The target was a PilZ domain-containing protein from unclassified Roseateles, possibly a single domain of it: MSTEKDDRRSGSRQVLRTKAQLLFQEGLLLEARTLNLSISGMAIVADGPVAPGTTFALRCFLPVAGSKVELVTQARVVHSIFSNAEGGFAIGIVFVKPSVEVLSLISRALGASR

The starting design was a 90-residue minibinder: MKEELLKALEESLKDLKKKIKDPDAFQFGALMLIIIIEDLIEIGDNFSVEFVRKKIKNAIKKLPNDLEEAQEAMREFRKKLLEEVRKQNQ

Co-folded model of the target and the binder:
Amino acid sequence: MSTEKDDRRSGSRQVLRTKAQLLFQEGLLLEARTLNLSISGMAIVADGPVAPGTTFALRCFLPVAGSKVELVTQARVVHSIFSNAEGGFAIGIVFVKPSVEVLSLISRALGASR
Amino acid sequence: MKEELLKALEESLKDLKKKIKDPDAFQFGALMLIIIIEDLIEIGDNFSVEFVRKKIKNAIKKLPNDLEEAQEAMREFRKKLLEEVRKQNQ
């Protein structure tokens, strides 16, 4: 079942272009880059395929008040499709049980962007 | 020292696997251990790998199995550990 309505309910999405690391079960570490951020998730581009429903640990750096602050949290793939335009696999993700600290960080990053 | 830290990472990942059965908590913990080791490699070699390995082992023993609680515990542990190690570099 699609979680597309969660993206619509999240409100604002903000452009975010930074590097990300995704750690999957069995130790697979993929490098990725982010496309945008919302309170509930991200769009990212990765060099390898990731099946919808897959969970992983995510690391990236969010701009907060002129600095970059590390985000580490669990996420789940909602949608994954190869995109020639993005030069990789375009992936929609949602955060899984983000802690209060993670939510605060994301909120500050979204608020600091103007 | 890099080789010693990578061995410590391998040992710590084995400890984590024995402690945490929830796949999401394990994935998060494993990434945090990798990050901690990367941080230590960046700091250099003015600390004891045996000291750090023992701190990591003890922190893993205390980890709760719940994802949210494990996340908070690992974030706090990393902060405290790096503060201690950086103080040794002053």

The site lay mostly on the target's β-strands, with nonpolar L23, A57, L58 and V72 flanked by polar T55 and Q74 and charged R59 and E70. The binder met this surface with helix 2, while helix 4 reached E70, V72 and the loop bearing K97. None of these binders was made or tested, and all structures and binding effects are predictions.

## Step 1: I56→M

Predicted binding strength for the I56→M variant seemed lower than for the parent sequence, at this point the starting design. I56, in binder helix 3, had no persistent contact with the target, yet the variant could not be placed reliably. Trading a rigid, branched side chain for a flexible one may have disturbed the binder's own packing, but the contacts offered no explanation.

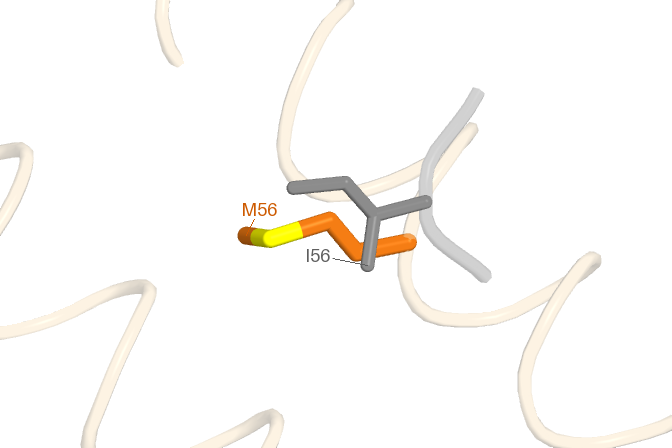
I56→M, with no target residue close enough to draw; in the close-ups the old side chain is gray, the new one orange and target residues blue. Each close-up shows one of several predicted models, with close polar atoms joined by dashes; only those that persist from model to model count as bonds in the text.

## Step 2: E38→L + R78→A

The E38→L + R78→A variant looked like a worse binder than the parent sequence in the prediction. Binder E38, in helix 2, had formed a salt bridge with target R59, and binder R78, in helix 4, another with target E70. Neither replacement could pair with a charge, and the complex became uncertain. Losing this complementarity was the likely cause, though the cost could not be divided between the edits.

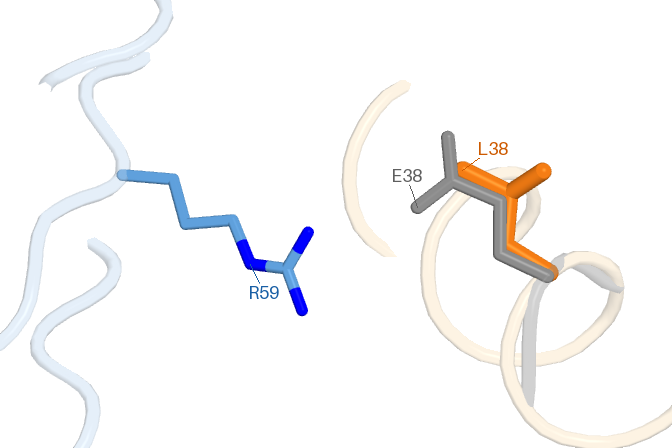
E38→L beside target R59, with the variant laid onto the earlier design's pose.

## Step 3: E72→K

E72→K was evaluated for its effect on binding, and the computed call was neutral. The binder's glutamate, in helix 4, had sat near the like charge of target E101. Lysine removed that apparent repulsion but found no lasting partner, suggesting that the charge pair had mattered little. The edit was not kept.

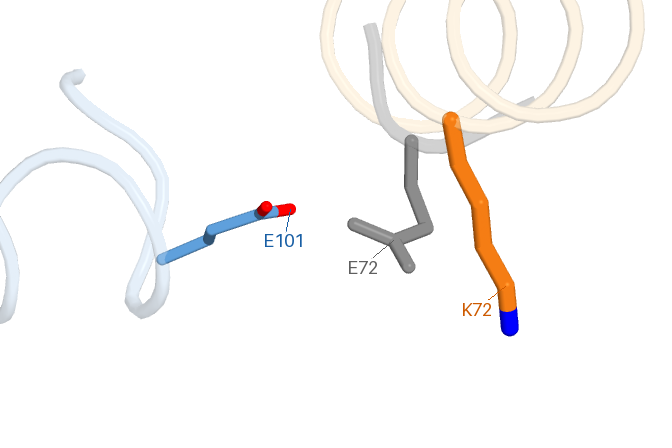
E72→K near target E101.

## Step 4: I35→F

Scored against the parent sequence, the I35→F variant was predicted to bind worse. I35, in binder helix 2, had packed against target R59, whose long aliphatic stem can serve as a hydrophobic surface. With phenylalanine there was no dependable binding geometry. The ring was probably too bulky for a spot beside the arginine that also paired with binder E38.

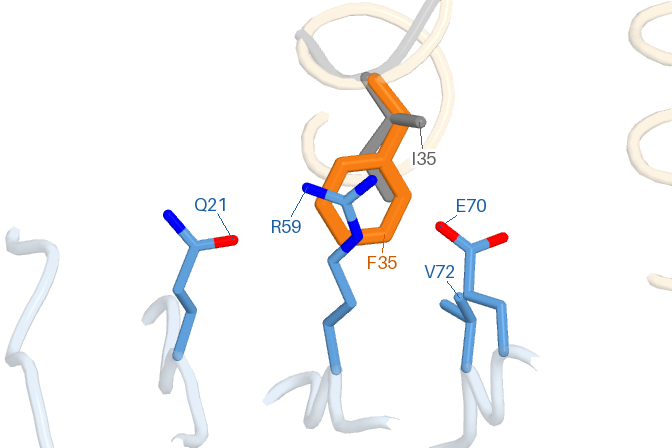
I35→F among target Q21, R59, E70 and V72, with the variant laid onto the earlier design's pose.

## Step 5: N65→D

Our model estimated that N65→D boosted binding, and the variant became the parent sequence. This binder residue lay in the loop leading into helix 4 and made no sustained target contact in either form, so the interface did not account for the gain. A negative charge near a helix's amino terminus can stabilize it, which may have helped here.

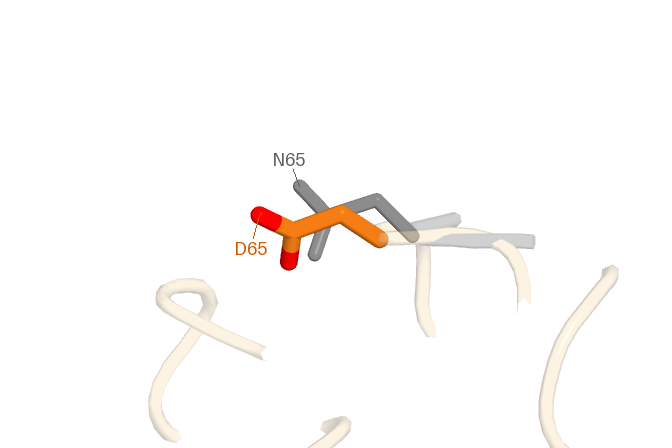
N65→D, with no target residue close enough to draw.

## Step 6: R78→F

Computed binding strength for the R78→F variant seemed far lower than for the parent sequence. The binder's arginine had paired with target E70 while lying close to the like charge of target R59. Phenylalanine removed both the attraction and the repulsion, and no convincing complex emerged. The salt bridge was apparently worth more than relief from the neighboring positive charge, although the ring's shape could also have hurt.

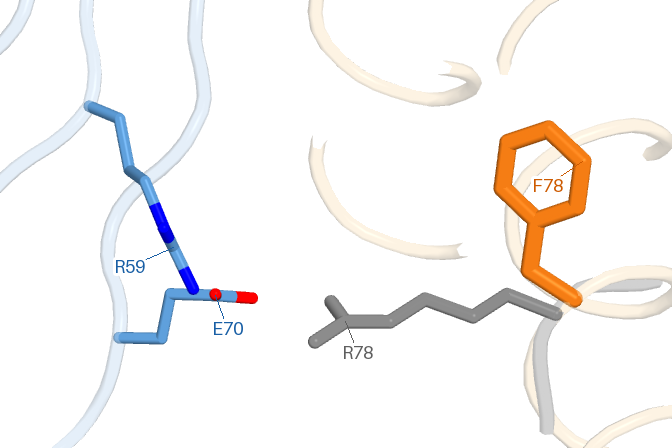
R78→F near target R59 and E70, with the variant laid onto the earlier design's pose.

## Step 7: A59→L

The A59→L variant looked like a better binder in the model and was carried forward alongside D65. Position 59 of the binder, in helix 3, did not engage the target as either alanine or leucine. The larger hydrophobic side chain may have filled space between the binder's helices and steadied the fold, but no contact established that.

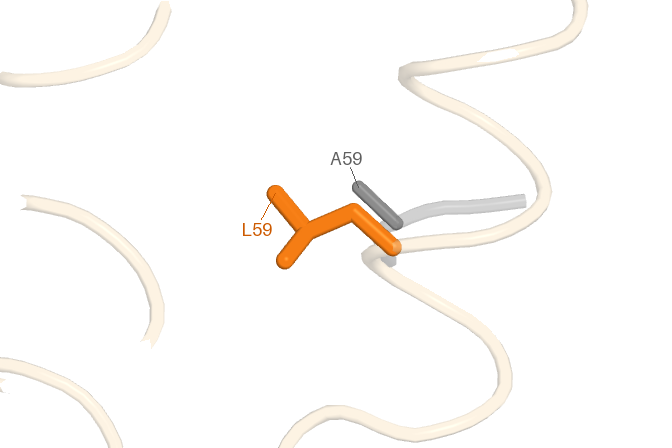
A59→L, with no target residue close enough to draw.

## Step 8: L67→V

When L67→V was evaluated, its predicted effect on binding was strongly unfavorable. In the parent sequence, L67 near the start of binder helix 4 rested against target Q74, V96 and K97. The valine variant had no well-defined position on the target. Valine is still hydrophobic, but it is shorter and less comfortable in a helix, so this patch seemed to need leucine's reach and shape.

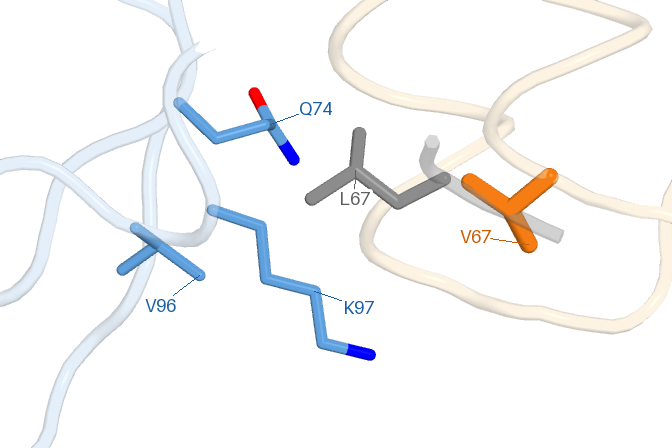
L67→V facing target Q74, V96 and K97.

## Step 9: F28→T

The F28→T variant was scored against the parent sequence, and its modelled binding was judged far worse. F28, in binder helix 2, had lain against target V72 and T73, covering the strand with a broad nonpolar face. Small, polar threonine could hardly supply the same cover, which probably explained why the variant could not be positioned with confidence.

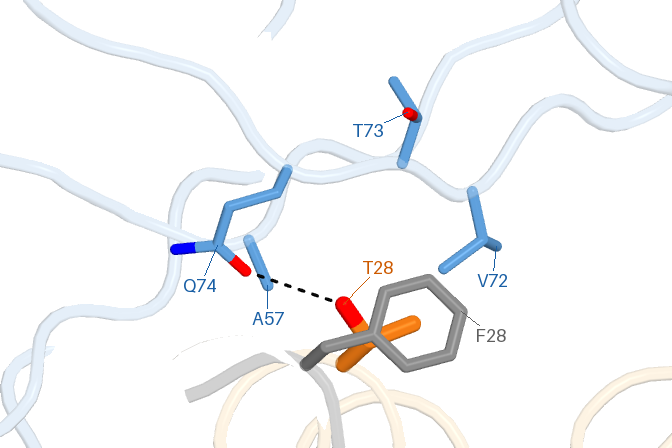
F28→T beside target A57, V72, T73 and Q74.

## Step 10: Q27→I + D65→I

Our model estimated that Q27→I + D65→I sharply diminished binding. Q27, in binder helix 2, had hydrogen-bonded to the backbone of target T55 and to the T55 and Q74 side chains. Isoleucine had no polar group for these bonds and instead leaned on target Q25 and F56. Nearby, binder D24 shifted its side-chain hydrogen bonding and packing from Q74 toward T55, though a backbone hydrogen bond with Q74 appeared, and binder L67 lost touch with target K97.

Loop position 65 remained clear of the target, but the edit there removed the aspartate gained in step 5. The broken Q27 network was the more visible suspect, yet either edit could have contributed.

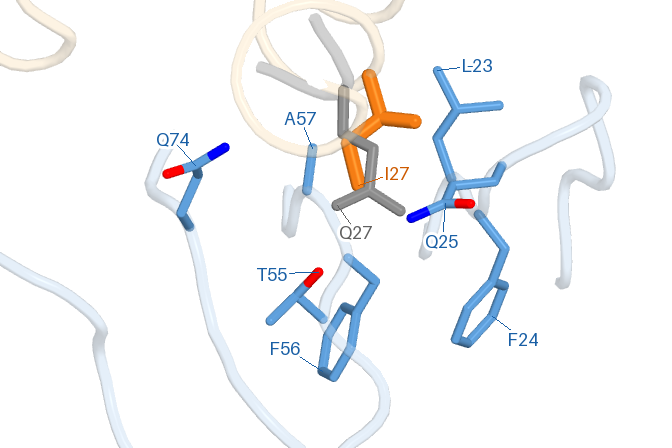
Q27→I among target L23, F24, Q25, T55, F56, A57 and Q74.

## Step 11: R78→L

Binding for the R78→L variant was predicted to be far weaker than for the parent sequence. Leucine, like phenylalanine, could not replace the binder's salt bridge to target E70, and again the complex was poorly defined. With aliphatic and aromatic replacements faring alike, the missing positive charge became a likelier explanation than ring bulk.

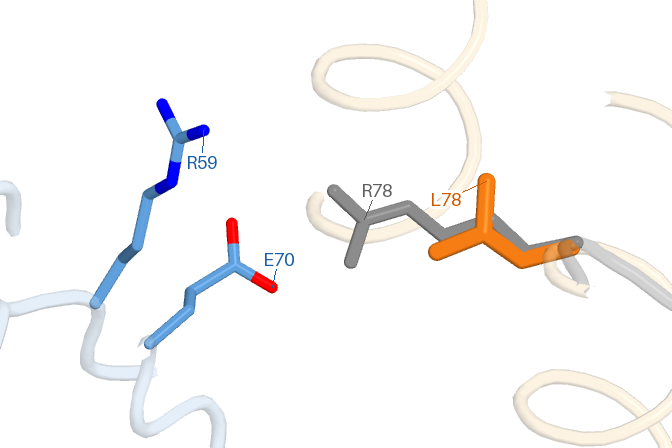
R78→L near target R59 and E70, with the variant laid onto the earlier design's pose.

## Step 12: M1→N + S12→A

The M1→N + S12→A variant looked, by computation, like a better binder, and it became the parent sequence, retaining L59 and D65. Neither the binder's first residue nor position 12 in helix 1 held a target contact before or after. Elsewhere, however, binder K17 gained a salt bridge with target E26, and binder A30 settled against target L23.

Alanine favors a helix more than serine does, and asparagine can cap a helix's start, so a steadier helix 1 may have encouraged these contacts. Neither edit was tried alone, so the credit belonged to the pair.

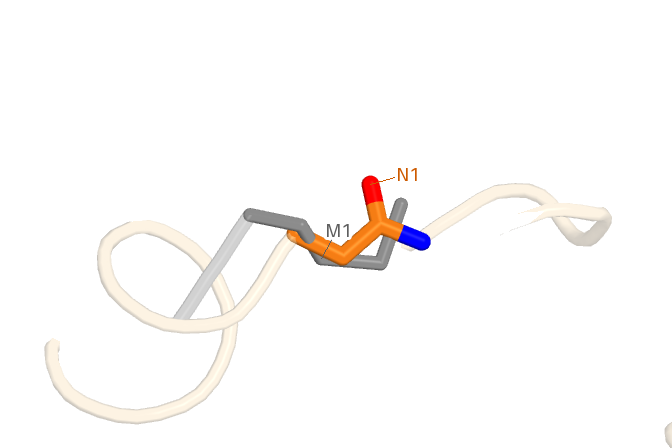
M1→N, with no target residue close enough to draw.

## Step 13: D24→E

D24→E was evaluated next, and the predicted effect on binding was neutral. D24, in binder helix 2, had hydrogen-bonded to target T55 and Q74 and packed against Q74. The longer glutamate lay against both residues but made neither hydrogen bond. The packing may have compensated, or the bonds may have been worth little. The parent sequence kept its aspartate.

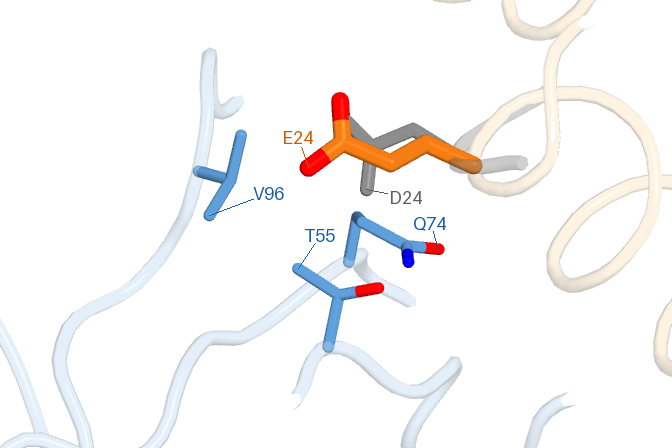
D24→E near target T55, Q74 and V96.

## Step 14: D24→E + I56→M

Against the parent sequence, the D24→E + I56→M variant was judged worse in predicted binding. Binder E24 again gave up the hydrogen bonds and packed against target T55 and Q74, while M56 stayed out of the interface. Since D24→E alone had been neutral, and I56→M had been unfavorable in the starting design, the methionine was the probable cause.

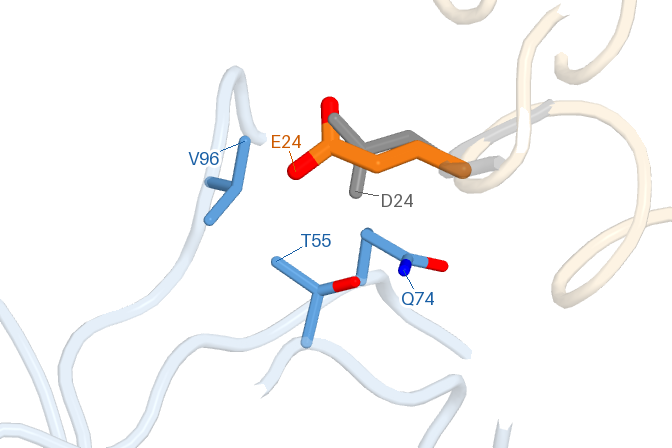
D24→E near target T55, Q74 and V96.

## Step 15: L67→E

Our model estimated that L67→E greatly diminished binding. In this parent sequence, the binder's leucine packed against target Q74 and K97. A glutamate might in principle have paired with the lysine, but no trustworthy complex was obtained. Taken with the valine result, this suggested that the position depended on a well-fitted nonpolar side chain, with K97 serving as a packing surface.

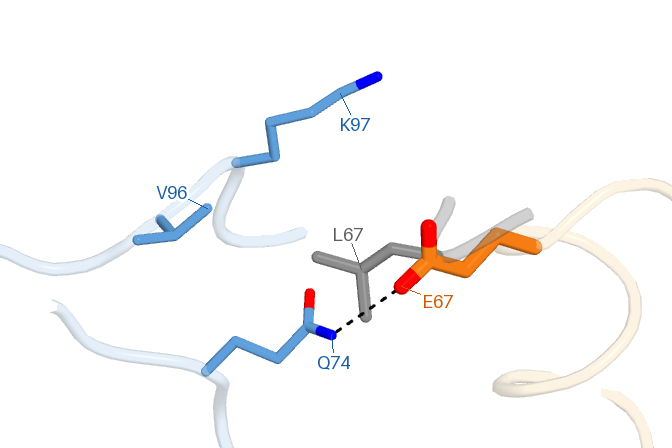
L67→E facing target Q74, V96 and K97.

## Step 16: I56→M

Modelled binding strength for I56→M, now tried alone in the current parent sequence, seemed lower again. Binder position 56 still had no stable target contact. Binder Q27 gained a hydrogen bond to target Q25, while the salt bridge between binder K17 and target E26 disappeared. That loss could not explain every methionine result, since the starting design had lacked the bridge. An indirect effect through the binder's fold fitted all of them better, though it remained an inference.

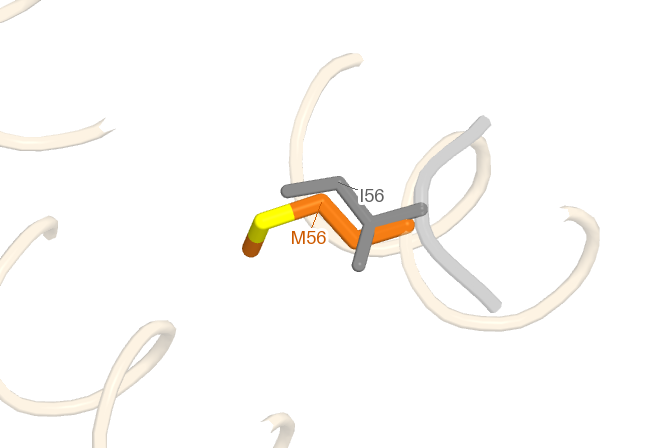
I56→M, with no target residue close enough to draw.

## The final design and what the target wanted

The best design was the one from step 12, carrying M1→N + S12→A + A59→L + N65→D: NKEELLKALEEALKDLKKKIKDPDAFQFGALMLIIIIEDLIEIGDNFSVEFVRKKIKNLIKKLPDDLEEAQEAMREFRKKLLEEVRKQNQ

Its predicted binding was far better than that of the starting design, and its interface was modelled with confidence. None of the retained edits lay at a position in steady contact with the target.

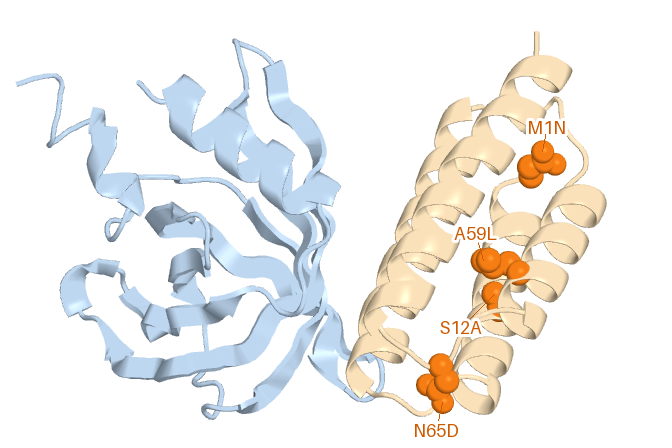
The whole final complex, with the target pale blue, the binder pale orange and side chains that differ from the start as orange spheres.

The predictions favored a nonpolar center on binder helix 2: a large aromatic at F28 over target V72 and T73, and a compact aliphatic at I35 against R59 and V72. Binder A30, L31 and M32 extended this cover across target L23, A57, L58 and V72, though they were never varied. On helix 4, the preference was for leucine at 67, against target Q74 and K97.

Around that center, the predictions favored matched polar groups, most clearly binder R78 opposite target E70. Binder Q27 bonding to T55, Q74 and the backbone of T55 and F56, and binder E38 pairing with R59, also looked worth keeping, although each was changed only alongside another edit. Binder K17 reached target E26, while Q71 and R75 hydrogen-bonded to the target backbone at K97 and V72. Binder position 24 accepted either acidic residue, and position 72 either charge.

The predictions argued against a ring at binder position 35, a small polar residue at 28, valine or glutamate at 67, a hydrophobic residue at 78 and methionine at 56. They favored leaving the contact residues in place and seeking gains in the helices and loops that supported them.